The starting design is a 125-residue nanobody modelled against an NYN domain-containing protein from Actinomycetota.

Target sequence: MASVLVDGENVRRSLWPNIGRDELEQRAGAWGRDRGHDVVVVWEGAETADDVIARRVTELPPPLWVVTSDRELRERVADGVERIVGGGSFARELP

Starting nanobody: EVQLVESGGGLVEAGGSLRLSCVASGLTNTIDLMAWFRQVPGQEREFVSHIWWVFGGTYYADSVKGRFTISRDNAKNAMYLQMNELKPDDTAVYYCAAKEDASDPDTDEGEYDFWGQGTQVTVSS

Every structure here, and every gain, loss or tie, is a computational estimate rather than a measurement. Numbering runs sequentially along each chain, with no antibody scheme.

All three binding loops touch the target. CDR1 lies along target residues Arg83 to Gly86, largely through hydrogen bonds. CDR2 rests Trp52, Val54 and Phe55 on neighbouring strands and helices, while CDR3 reaches target Ser69, Arg74 and Ser89. Each design is compared with the best so far, called the template.

## Design 1

If we make N29A+D104E, do we lose affinity?

Result: Yes, predicted affinity falls. In CDR1, Ala29 keeps its backbone hydrogen bonds but lacks the amide that reached the target backbone at Ala78 and Val81. In CDR3, Glu104 gains a salt bridge to target Arg92. The lost bonds may outweigh it, though neither mutation is tested alone.

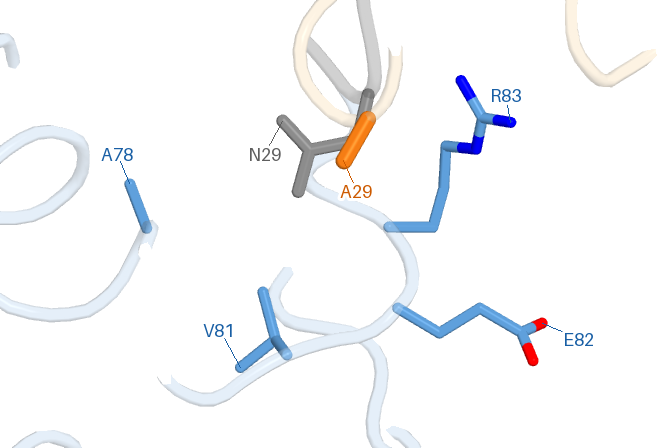
N29A beside target Ala78, Val81 and Arg83, with the old side chain gray, the new one orange and target residues blue. These views use one predicted model apiece and draw its polar contacts as dashes; the discussion ignores those that don't recur across predictions.

## Design 2

Can the F55G variant out-bind the template?

Result: No, it is predicted to fall short. Phe55 in CDR2 nestles against target Trp31, Val85, Ser89, Phe90 and Glu93. Glycine has no side chain to cover this partly hydrophobic patch, and the variant cannot be placed reliably.

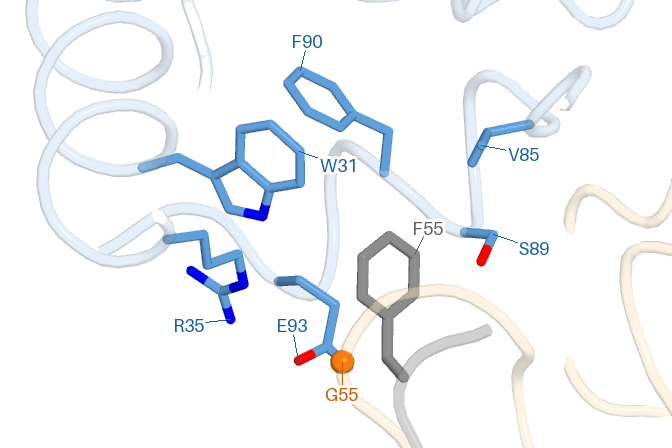
F55G near target Trp31, Val85, Phe90 and Glu93.

## Design 3

How does I31L affect the thermodynamic favourability of binding?

Result: It is essentially unaffected in the model, so the template stays. Ile31 in CDR1 bonds to target Arg83 through its backbone, while Leu31 only grazes that residue. Neither side chain appears to contribute much.

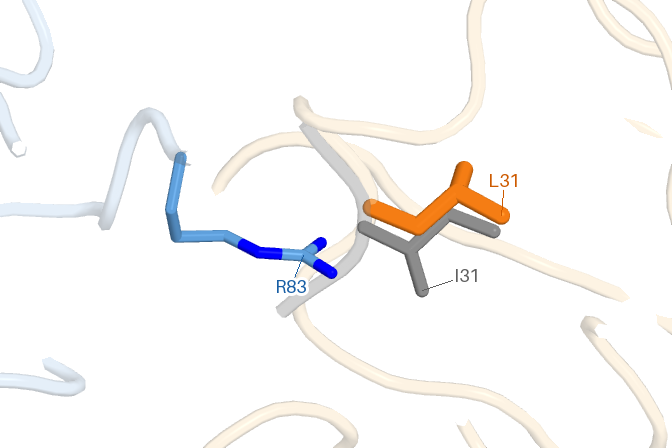
I31L beside target Arg83.

## Design 4

Is T30S+V54L+D106Y likely to gain or lose affinity?

Result: A gain is predicted, and this becomes the template. Ser30 keeps the backbone bond to target Arg74 but gives up packing on target Ile84. The longer Leu54 still meets target Trp65 and Arg83, perhaps fitting them better. CDR3 position 106 makes no lasting contact before or after. No single mutation can take the credit.

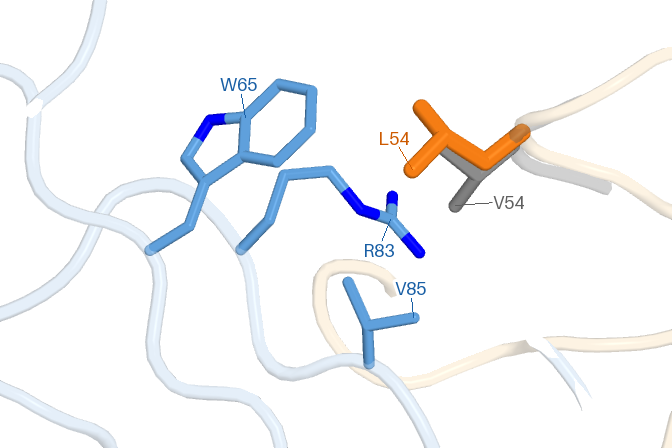
V54L against target Trp65, Arg83 and Val85.

## Design 5

Do we lose affinity by making G57S?

Result: No, we gain predicted affinity, and Ser57 is carried forward. Glycine here in CDR2 has no stable target partner, whereas serine hydrogen-bonds to target Glu93. Pairing a hydroxyl with a carboxylate plausibly helps, even though binder Ser30 and Phe55 shed some contacts.

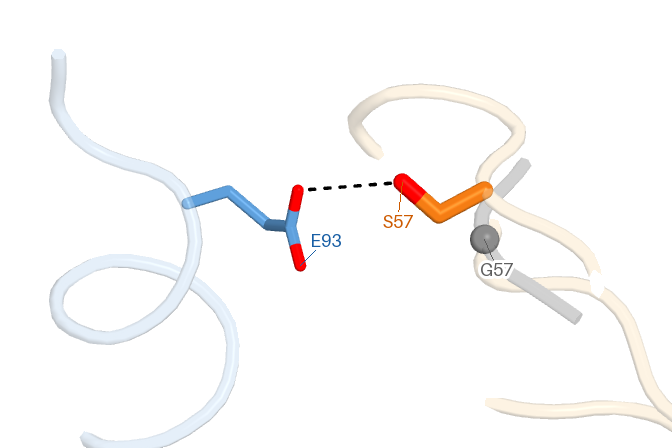
G57S beside target Glu93.

## Design 6

Can D101M bind more tightly than the template?

Result: Yes, in the model it can, and it becomes the template. Asp101 in CDR3 hydrogen-bonds to target Ser69 and forms a salt bridge with target Arg74. Methionine trades the charge for broader packing across target Ser69, Arg71, Arg74 and Ile84. Binder Glu100 gains a salt bridge to target Arg71, which may compensate, although binder Ser57 loses its new bond.

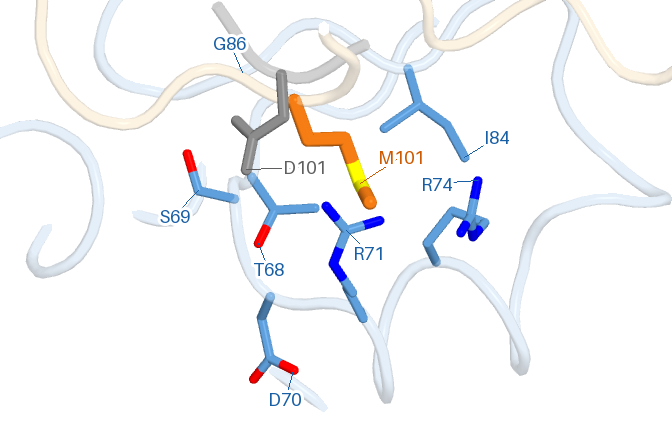
D101M among target Ser69, Arg71, Arg74 and Ile84.

## Design 7

What does I31V+L54Y do to the favourability of binding?

Result: Computed favourability drops sharply. Val31 loses isoleucine's light touch on target Arg83. Tyr54 leaves target Trp65 for Val85, and binder Ala102 and Ser103 lose backbone bonds. The bulky ring may shift the binder, but its effect is not isolated.

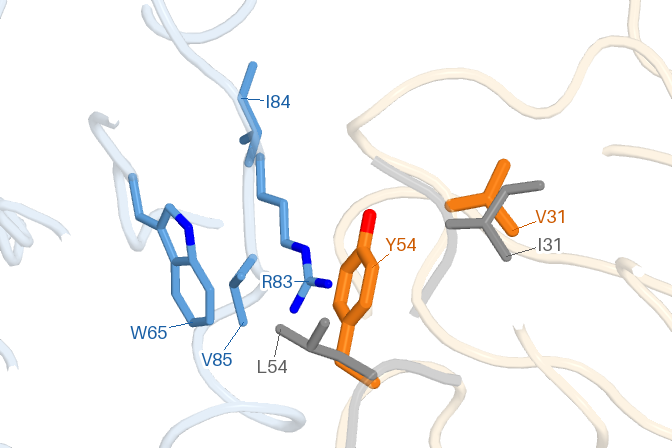
L54Y and I31V near target Trp65, Arg83 and Val85.

## Design 8

Should we expect W52E+E100Q+A102N to gain or lose affinity?

Result: Expect a large loss. In the template, Trp52 lies against target Ser89 and Arg92, Glu100 pairs with target Arg71 and Arg74, and Ala102 bonds to the target backbone at Gly87 and Gly88. The variant has no dependable pose. Losing the ring, neutralising Glu100 or crowding a close backbone approach could each contribute.

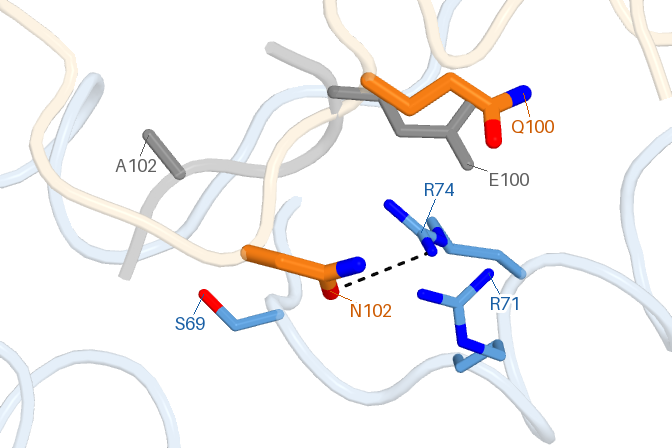
A102N and E100Q near target Ser69, Arg71 and Arg74.

## Design 9

If we make W52Y, does affinity suffer?

Result: Yes, predicted affinity falls steeply. Tyrosine keeps tryptophan's partners, target Ser89 and Arg92, and even adds a hydrogen bond to the latter, so local contacts do not explain the drop. Binder Ser103 and Pro105 lose contact with target Ser14, suggesting a knock-on effect in CDR3.

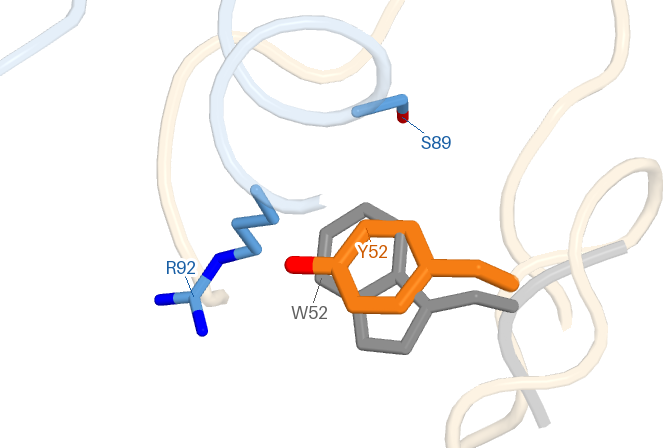
W52Y against target Ser89 and Arg92.

## Design 10

Can D32N+D113N out-bind the template?

Result: No, it is predicted to fall far short. Asp32 in CDR1 hydrogen-bonds to the backbone of target Gly86, and Asp113 in CDR3 forms a salt bridge with target Arg71. The amides preserve size but remove charge, and no convincing pose emerges, so at least one charge probably matters.

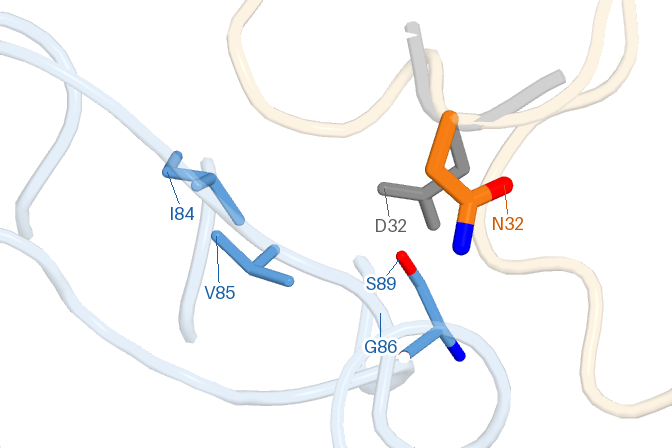
D32N near target Gly86 and Ser89, with the variant laid onto the template's pose.

## Design 11

How is the favourability of binding affected by P105Y?

Result: It goes down greatly in the model. Pro105 in CDR3 sits against target Ser14, Gly88 and Arg92. Tyrosine exchanges all this for a hydrogen bond to target Glu93, and binder Trp52 parts from target Arg92. Proline's compact, rigid ring may hold the loop in a fitting shape.

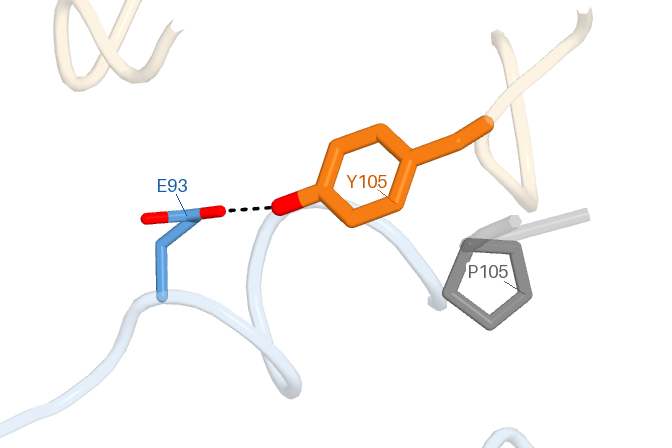
P105Y beside target Glu93, with the old binder laid onto the new pose.

## Design 12

Is affinity likely to rise or fall with S30Y+F55L+E100D?

Result: A steep fall is predicted, with no trustworthy pose. Tyrosine may crowd the space Ser30 occupies by target Arg74 and Ile84. Leu55 lacks the ring that met target Trp31 and Glu93, and Asp100 has less reach toward target Arg71 and Arg74. These effects cannot be separated.

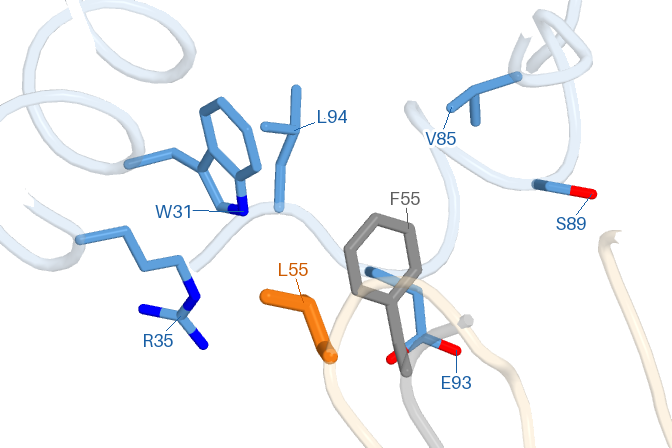
F55L near target Trp31, Val85 and Glu93.

## Design 13

Does making S103L cost us affinity?

Result: Yes, modelled affinity falls. The backbone of this CDR3 residue switches its hydrogen bond from target Ser14 to Arg92. Leucine gains no packing in return, so its hydrophobic bulk may simply displace the loop.

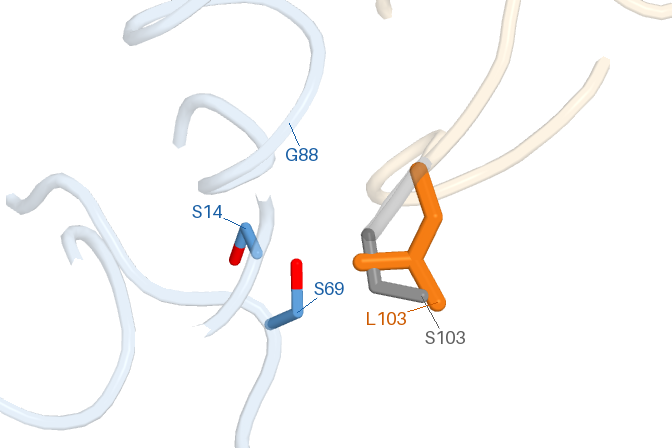
S103L near target Ser14, Ser69 and Gly88.

## Design 14

Can F55G+M101D bind better than the template?

Result: Yes, it is predicted to, and both mutations are carried forward. Gly55 gives up phenylalanine's packing on target Trp31 and only brushes target Glu93. Asp101 trades methionine's wider packing for a side-chain hydrogen bond to target Ser69.

Both choices were the poorer option in earlier backgrounds (Designs 2 and 6). Here binder Trp53 gains contact with target Trp65, while binder Leu54 moves to target Phe90 and Glu93. Glycine may let CDR2 resettle now that it carries Leu54 and Ser57, though neither mutation is isolated on this template.

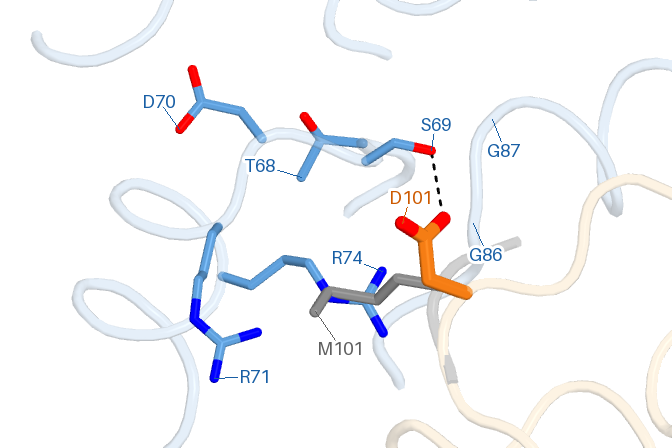
M101D among target Ser69, Arg71 and Arg74.

## Design 15

What happens to the favourability of binding with D32H?

Result: It drops heavily in the prediction, and the binder finds no reliable placement. Asp32 bonds to the backbone of target Gly86, just before a helix begins. Such sites often favour a small, negative hydrogen-bond acceptor, which bulky, mostly neutral histidine would mimic poorly. Design 10 fits the same reading.

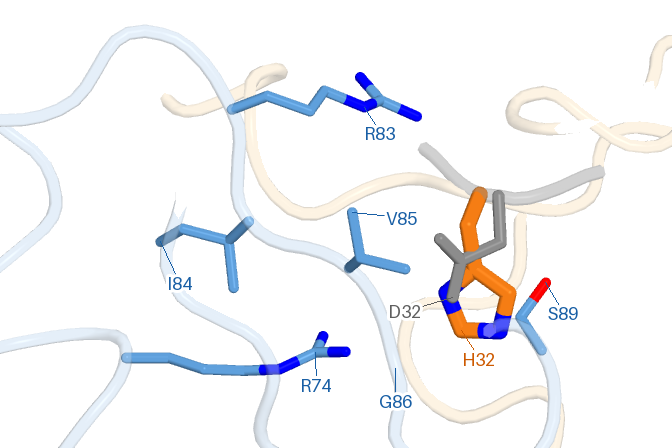
D32H near target Val85, Gly86 and Ser89.

## Design 16

Is D101Y+S103H likely to gain or lose affinity?

Result: It is expected to lose affinity. Tyr101 lies against target Ser69, Arg71 and Arg74 but lacks aspartate's hydrogen bond. His103 meets target Ser69, whereas serine only skimmed target Gly88 and Arg92. Between them, Ala102 shifts its backbone bonding from target Ser89 to Gly87 and Gly88, so the rings may push CDR3 into a poorer position.

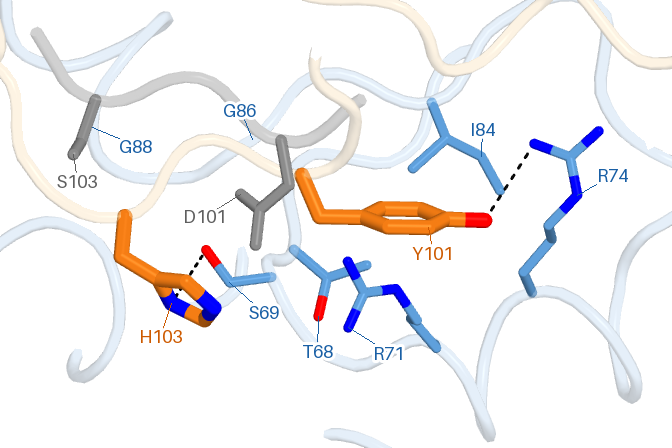
D101Y and S103H near target Ser69, Arg71, Arg74 and Gly88.

## Design 17

If we make S30G+D101P, do we lose affinity?

Result: Yes, predicted affinity plunges, and the pose is uncertain. In the template, Ser30 and Asp101 both contact target Arg74. Glycine may loosen CDR1, while proline constrains CDR3 and cannot reproduce aspartate's bond to target Ser69. Either could be responsible.

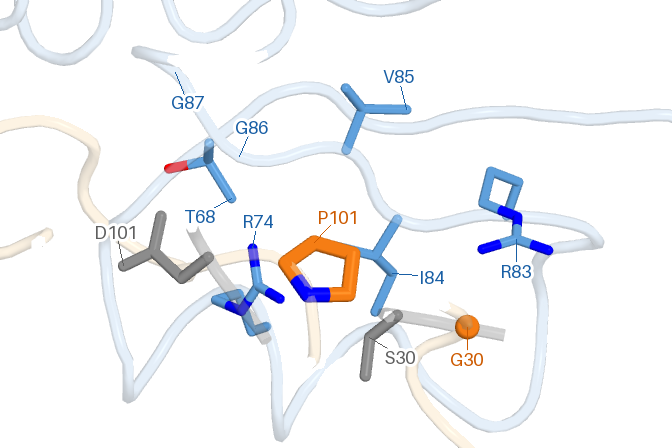
D101P and S30G near target Arg74 and Ile84, with the variant laid onto the template's pose.

## Design 18

Can the S30P variant out-bind the template?

Result: No, its computed binding is far weaker. Proline touches target Arg74, Ile84 and Val85 but loses serine's backbone bond to that arginine. Its neighbour Asn29 also loses its hydrogen bonds to target Val81, Arg83 and Ile84. The ring probably bends CDR1 out of line with the target strand.

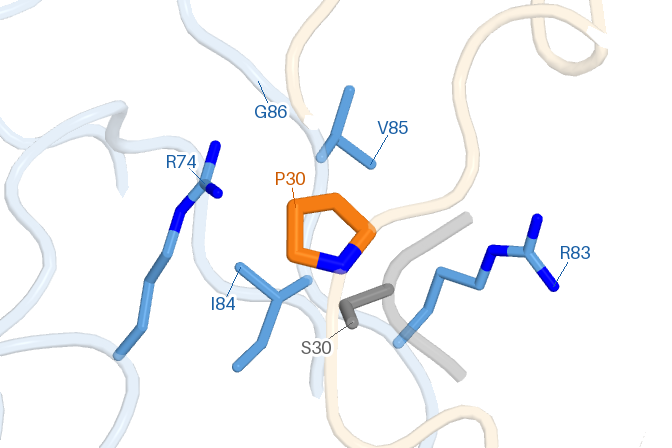
S30P beside target Arg74, Arg83, Ile84 and Val85.

## The resulting nanobody

Design 14 is the best overall, with far better predicted binding than the start. It carries T30S+V54L+F55G+G57S+D106Y, and position 101 is back to aspartate.

Final sequence: EVQLVESGGGLVEAGGSLRLSCVASGLTNSIDLMAWFRQVPGQEREFVSHIWWLGGSTYYADSVKGRFTISRDNAKNAMYLQMNELKPDDTAVYYCAAKEDASDPYTDEGEYDFWGQGTQVTVSS

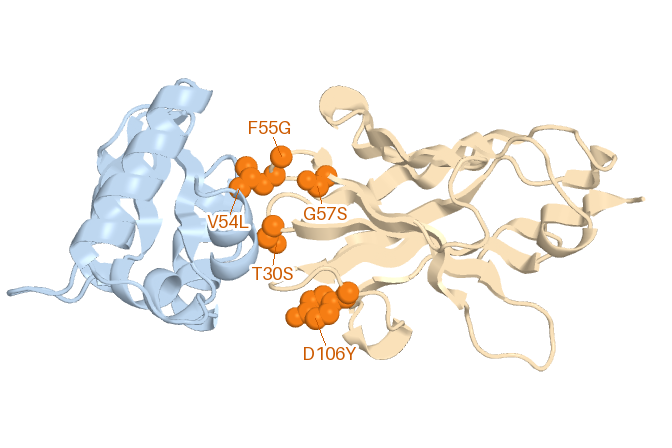
The final complex, with the target pale blue, the binder pale orange and side chains that differ from the start as orange spheres.

## What this target wants

In CDR1, the predictions favour hydrogen bonding along target Val81 to Gly86, with asparagine at binder position 29, a small polar residue at 30 and aspartate at 32. Position 31 accepts isoleucine or leucine.

In CDR2, they favour Trp52 against target Ser89 and Arg92, hydrophobic packing from binder Trp53 and Leu54, and serine at 57. Position 55 depends on context: phenylalanine suits the starting loop, yet glycine features in the best design.

In CDR3, they favour aspartate or, depending on background, methionine at 101, facing target Ser69 and Arg74. The loop fares best with compact Ala102, Ser103 and Pro105.

The predictions argue against proline at binder position 30, replacing Asp32 or Trp52, and bulky side chains at 103 or 105. Extra contacts at a mutated residue often fail to pay when hydrogen bonds elsewhere in the loops are lost.